The site on this Actinomycetes nitroreductase poses a mixed chemical problem. Its largely helical surface interleaves leucine, methionine and aromatic side chains with arginines, so a binder must cover greasy patches while accommodating positive charge right beside them.

Target sequence: MGLIDHRPRRLLRRALRMPLWLYRHDLGWLLGTRVVYLATRGRRTGLRRETVLEVVGLNRAAGTVYVVSGWGARSDWYRNLLSAPALEIRLGRRRLQAPRHRFLDAEECRSLLIGYRARHPYAWKVIAPMLGFPADPSGIRGLDRVRAVSFSPASRPTPYRNDDEPARA

Starting design, an 82-residue minibinder: DEEEEIREDLLEAKGFVDSILEEFAGPNADEVIEAFLEEYPEYREVYERVKNIEESNDDFTEADLYIFEAMIGIFLDFLDEQ

The binder meets the site mainly through helices 1 and 4. All structures and changes in binding here come from computation, not measurement. Each trial applies one or more swaps to the reference, the best design so far, and only an improvement is carried forward.

Trial 1 makes the swap E69→F in helix 4, where the glutamate lies against target L11 and M18 and forms a salt bridge with R14. Applied to the starting design, the swap is predicted to favor binding, and it enters the reference. The ring contacts target L11, R14, A15 and M18, while binder E5 gains a salt bridge to R14. This mostly nonpolar patch probably suits a ring better than a carboxylate.

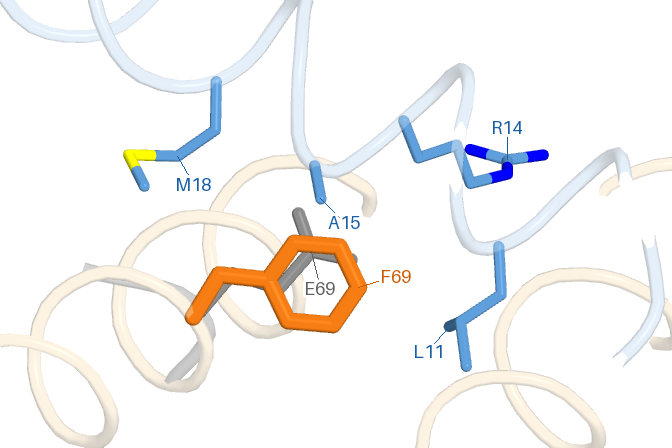
E69→F among target L11, R14, A15 and M18, with the old side chain gray, the new one orange and the target blue. Only one of the repeated predictions is pictured each time, with dashes for its possible hydrogen bonds; some don't hold up in repeat predictions, and the text doesn't count them.

Trial 2 tests I74→R in helix 4, replacing a side chain that rests on target L31 and R34. In this variant, the binder's predicted hold is essentially unchanged, so the reference stays. The arginine hydrogen-bonds to the backbone of target W29, but the isoleucine's contacts and binder D77's hydrogen bond to target H120 disappear. Gain and loss appear to cancel.

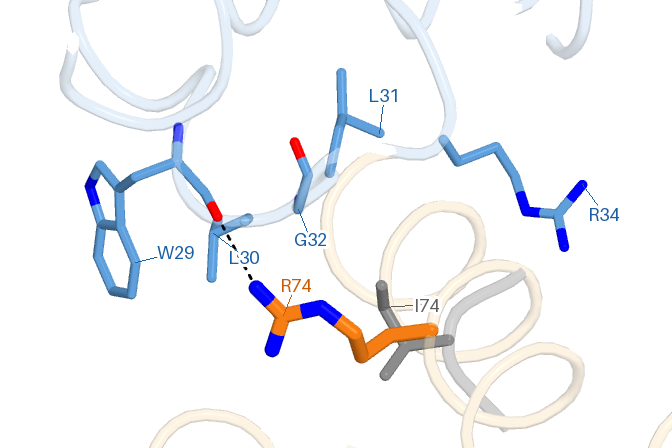
I74→R near target W29, L30, L31 and R34.

Trial 3 combines E12→Y + Y66→Q + I74→S. In helix 1, E12 touches target P8 and L11; in helix 4, Y66 covers target R14, M18 and W21, and I74 meets L31 and R34. The modelled complex seems far more loosely bound, and no reliable arrangement emerges. Shrinking Y66 and I74 to polar residues plausibly strips away nonpolar contact, though the effects cannot be separated.

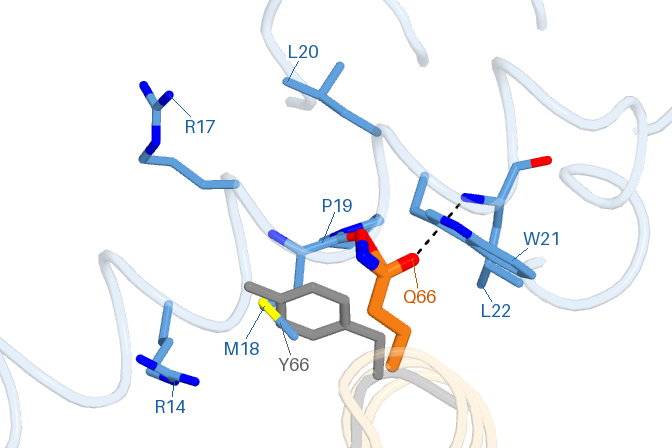
Y66→Q near target R14, M18, W21 and L22.

Trial 4 applies G73→A + I74→L + D77→M + D80→N, all in helix 4. G73 grazes target R34, I74 touches L31 and R34, and D77 pairs with R34 and H120. D80 hydrogen-bonds to the backbone of target Y122 and A123. The prediction points to a much worse binder, of uncertain placement. Removing both negative charges may weaken this polar anchorage.

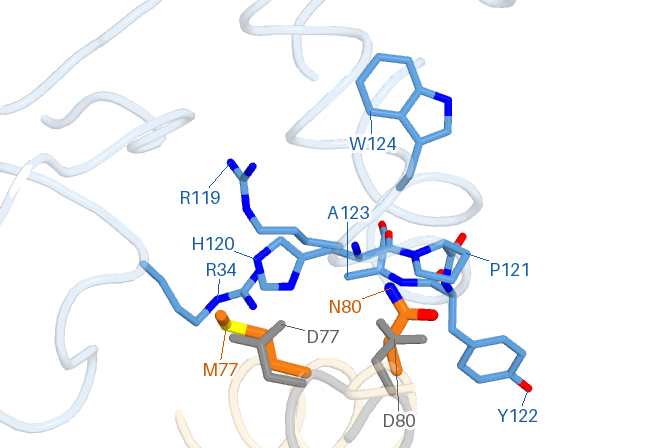
D77→M + D80→N, laid onto the earlier design's pose, near target R34, H120, Y122 and A123.

Trial 5 introduces E12→M + F69→L + A70→R. E12 borders target P8 and L11, F69 occupies the patch around L11 and M18, and A70 abuts L31. Together the swaps strongly disfavor predicted binding, leaving the binding mode unresolved. A long, charged arginine may fit poorly where alanine meets leucine, but the other swaps could contribute.

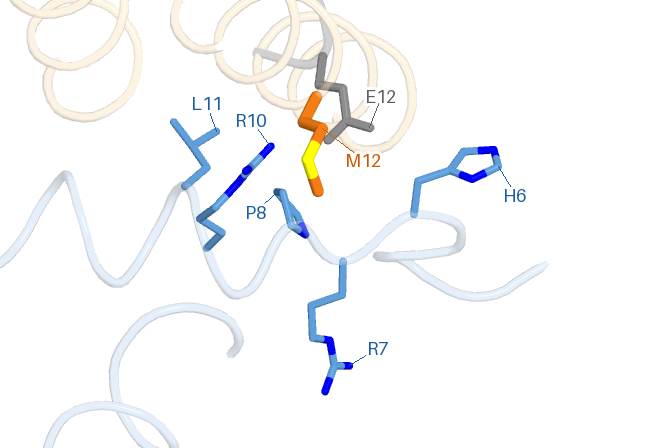
E12→M near target R7, P8, R10 and L11.

Trial 6 makes E12→N + Y66→G + I67→Y + G73→S. The original residues touch, respectively, target P8 and L11; R14, M18 and W21; L30; and, faintly, R34. The binder's computed hold is much weaker, with no dependable placement. Glycine at 66 removes a broad contact surface and tends to destabilize helices, making it one plausible cause.

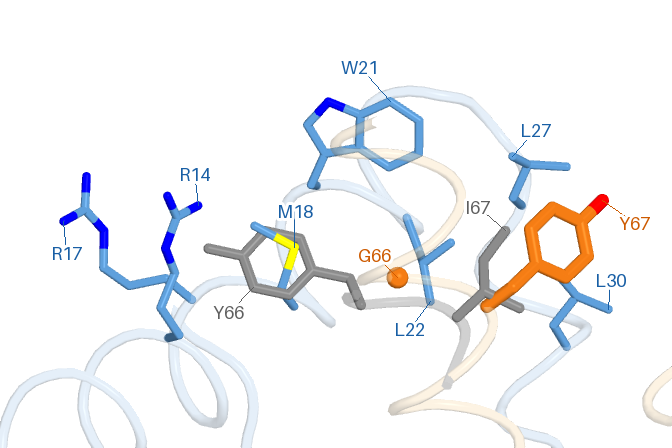
Y66→G + I67→Y near target M18, W21, L22 and L30.

Trial 7 combines F16→L + A63→F + D77→A. F16, in helix 1, brushes target R7 and V126; A63, in helix 4, touches W21; and D77 bonds with R34 and H120. The modelled complex seems more loosely bound. F63 reaches target W21 and L27, but L16 and A77 make no lasting contact, and the binder loses some contact with target L30 and L31. These losses may outweigh the added ring.

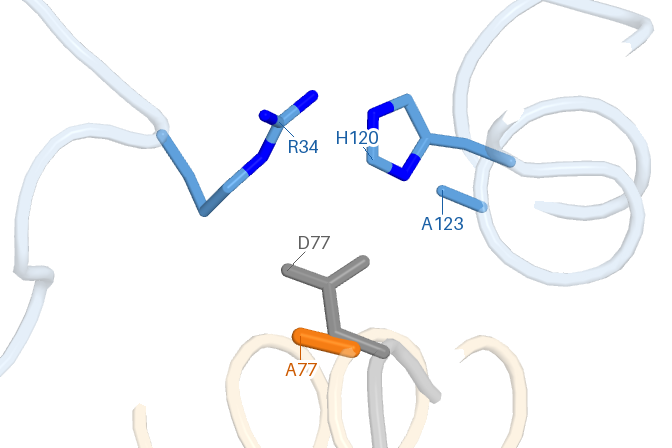
D77→A near target R34, H120 and A123.

Trial 8 tests E2→R at the start of helix 1, where the glutamate only skims target R14. The predicted result is a worse binder. The arginine finds no stable partner, and the distant binder residues I67, A70 and D77 lose contacts. Repulsion from the arginine-rich surface is possible, although the contacts give no direct explanation.

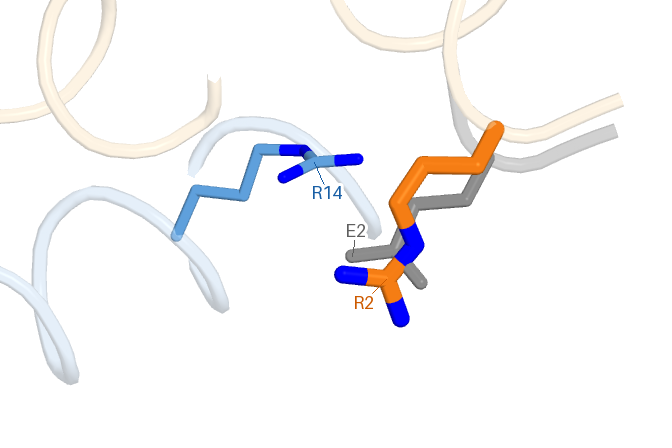
E2→R near target R14.

Trial 9 makes D9→P in helix 1. The aspartate forms salt bridges with target R10 and R14 and touches L11. Applied to the reference, the swap heavily disfavors computed binding, and the binder cannot be placed reliably. Proline removes the charge and lacks the amide hydrogen that a helix needs, and either could account for the drop.

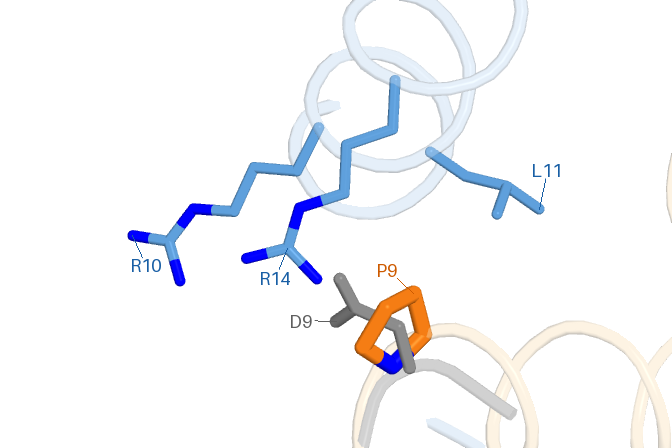
D9→P near target R10, L11 and R14.

Trial 10 tests E12→F alone, at the position bordering target P8 and L11. The binder's predicted hold is weaker. The ring touches target R7 and L11 but leaves P8, and binder A70 loses target L31. An acid may suit these arginine-rich surroundings better, consistent with the earlier combinations that replace E12.

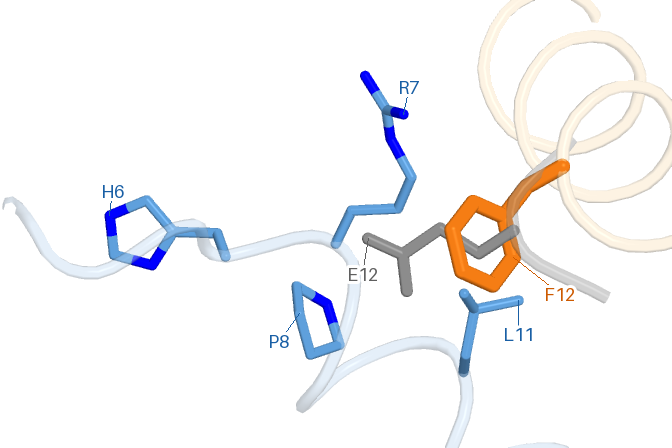
E12→F near target R7, P8 and L11.

Trial 11 applies Y43→F + E62→F + L65→E + L79→R. Y43, in helix 3, lies against target L30 and hydrogen-bonds to its backbone. In helix 4, E62 forms a salt bridge with target R14, L65 leans on that arginine, and L79 grazes Y122. The modelled complex seems far more loosely bound, with no trustworthy geometry. Charging both leucines may disrupt packing, but no single cause is isolated.

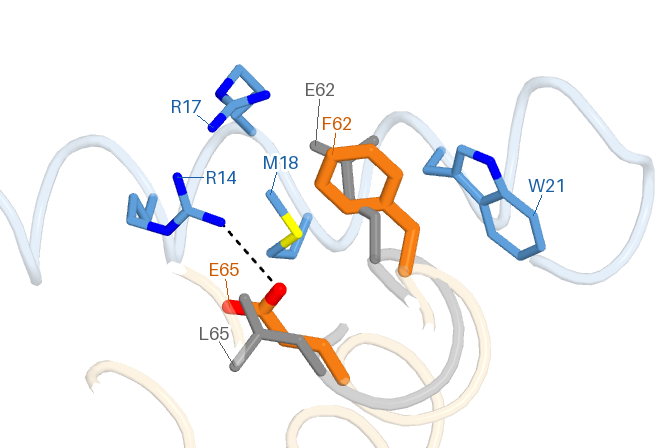
E62→F + L65→E near target R14, R17, M18 and W21.

Trial 12 makes I67→E in helix 4, where the isoleucine sits against target L30. The prediction indicates a much worse binder with no settled position. The likely reason is that a carboxylate facing leucine gives up water without gaining a polar partner.

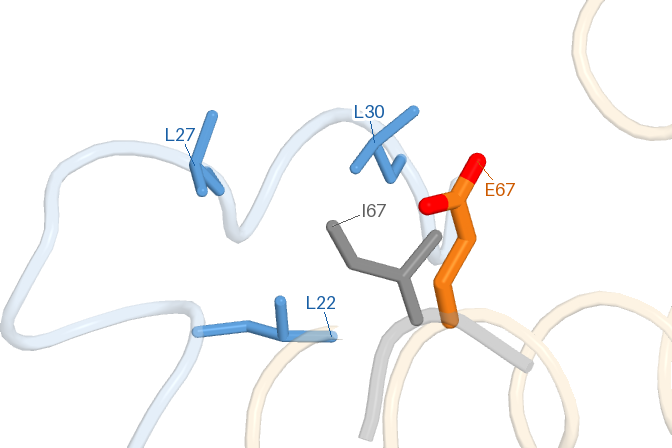
I67→E near target L22, L27 and L30.

Trial 13 combines I20→Y + Y43→F + G73→L. I20, in helix 1, has no consistent target contact, Y43 touches and hydrogen-bonds to target L30, and G73 just reaches R34. The set favors predicted binding and joins the reference. Y20 now meets target Y122 and V126, L73 contacts R34 and I127, and F43 stays against L30 without the hydrogen bond. Binder E23 also gains a salt bridge to target K125. Filling unused space probably helps, though the credit belongs to the group.

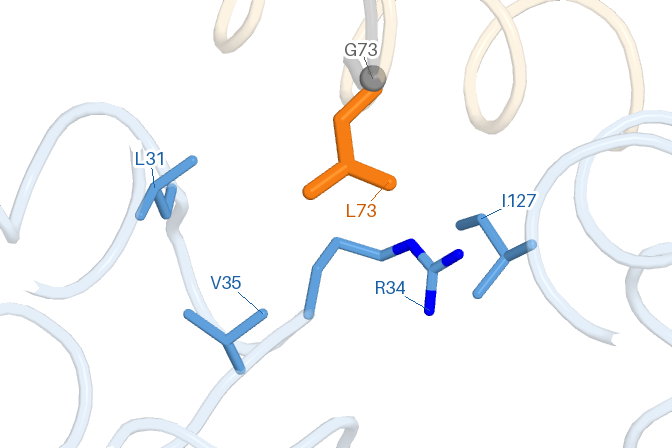
G73→L near target L31, R34, V35 and I127.

Trial 14 introduces E62→P + L65→A + Y66→E in helix 4. E62 now has no persistent target partner, L65 touches target R14, and Y66 spans R14, M18 and W21. The binder's computed hold is much weaker, and its orientation is uncertain. Losing the tyrosine's broad surface may again matter, alongside the smaller residue at 65 and a proline in the helix.

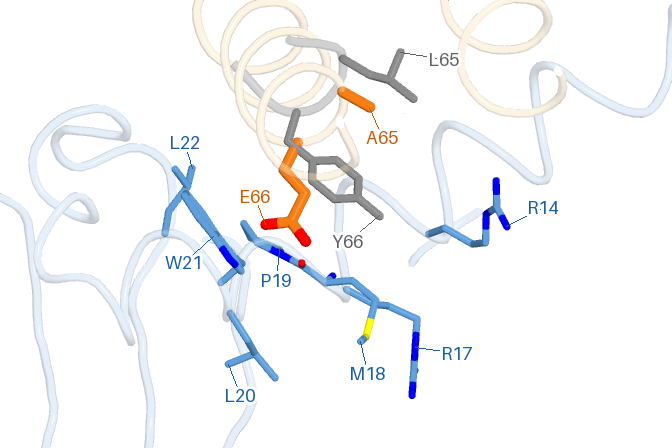
Y66→E + L65→A near target R14, M18, W21 and L22.

Trial 15 applies F16→L + V32→T + A63→K + L79→I. F16 touches target V126, A63 touches W21 and L79 touches Y122, while V32, in helix 2, makes no regular target contact. The modelled complex seems more tightly bound, and this variant becomes the reference. K63 and I79 keep the same partners, L16 brushes target L11, and T32 stays uninvolved. Binder E23 gains a hydrogen bond to target Y122 and binder Y66 reaches target L22, while binder F24 leaves Y122. Lysine lying against tryptophan can be favorable, but the contacts single out no swap.

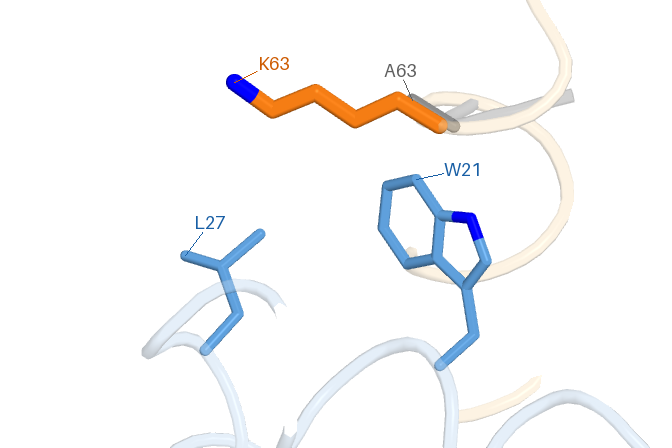
A63→K near target W21 and L27.

Trial 16 tests F69→K, replacing the ring that contacts target L11, R14, A15 and M18. The predicted result is a far worse binder, with no credible docked arrangement. Lysine probably suffers both from placing charge on a nonpolar patch and from repulsion by target R14.

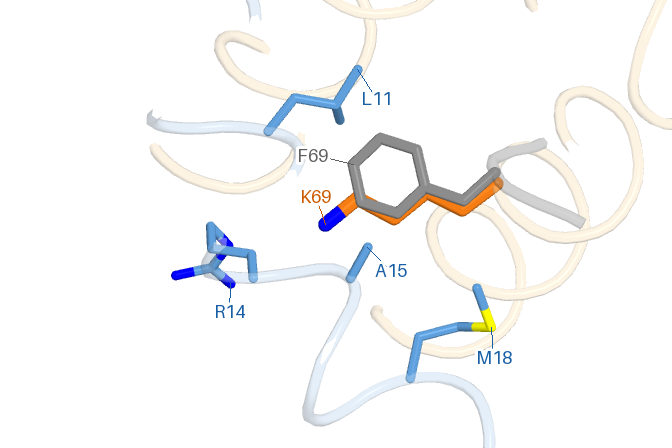
F69→K among target L11, R14, A15 and M18.

Trial 17 combines E2→D + F69→I + L73→E + L76→M. E2 skims target R14, F69 covers the L11 and M18 patch, L73 rests on R34, and L76 sits among Y122, A123, V126 and I127. The set disfavors predicted binding. I69 keeps the ring's partners, but D2 has none, E73 only grazes target M18 and R34, and M76 retains just Y122. Thinner packing at 73 and 76 is a likely contributor.

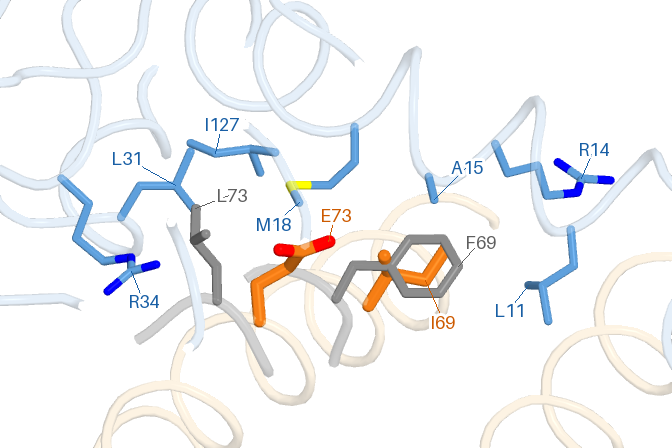
F69→I + L73→E near target L11, M18, R34 and I127.

The best design overall comes from trial 15 and carries F16→L + I20→Y + V32→T + Y43→F + A63→K + E69→F + G73→L + L79→I. It is predicted to bind far better than the start, with a confidently modelled interface.

Final sequence: DEEEEIREDLLEAKGLVDSYLEEFAGPNADETIEAFLEEYPEFREVYERVKNIEESNDDFTEKDLYIFFAMILIFLDFIDEQ

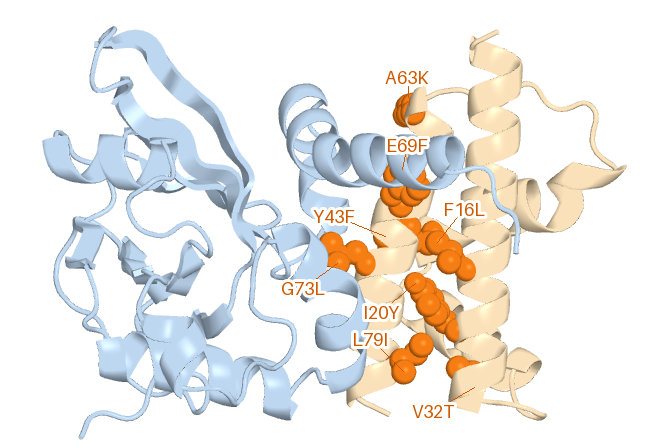
The whole final complex, with the target pale blue, the binder pale orange and side chains that differ from the start as orange spheres.

For this target, the predictions favor a largely nonpolar face on helix 4 with acidic residues around it. Single swaps give the clearest evidence: phenylalanine at binder 69 against target L11 and M18, and a hydrophobic residue at 67 against target L30. Combined swaps suggest keeping a large aromatic at 66 over target M18 and W21, leucines at 73 and 76 near target R34 and I127, and tyrosine at 20 against target Y122 and V126.

On the polar side, the favored design keeps binder D9 facing target R10 and R14, E2 and E12 nearby, and D77 and D80 beside target R34, H120 and the Y122 backbone. Position 74 tolerates arginine without predicted gain. The predictions argue against charge at 67 or 69, arginine at 2, phenylalanine at 12 and proline at 9, and, less certainly, against shrinking Y66 or removing the acids at 77 and 80.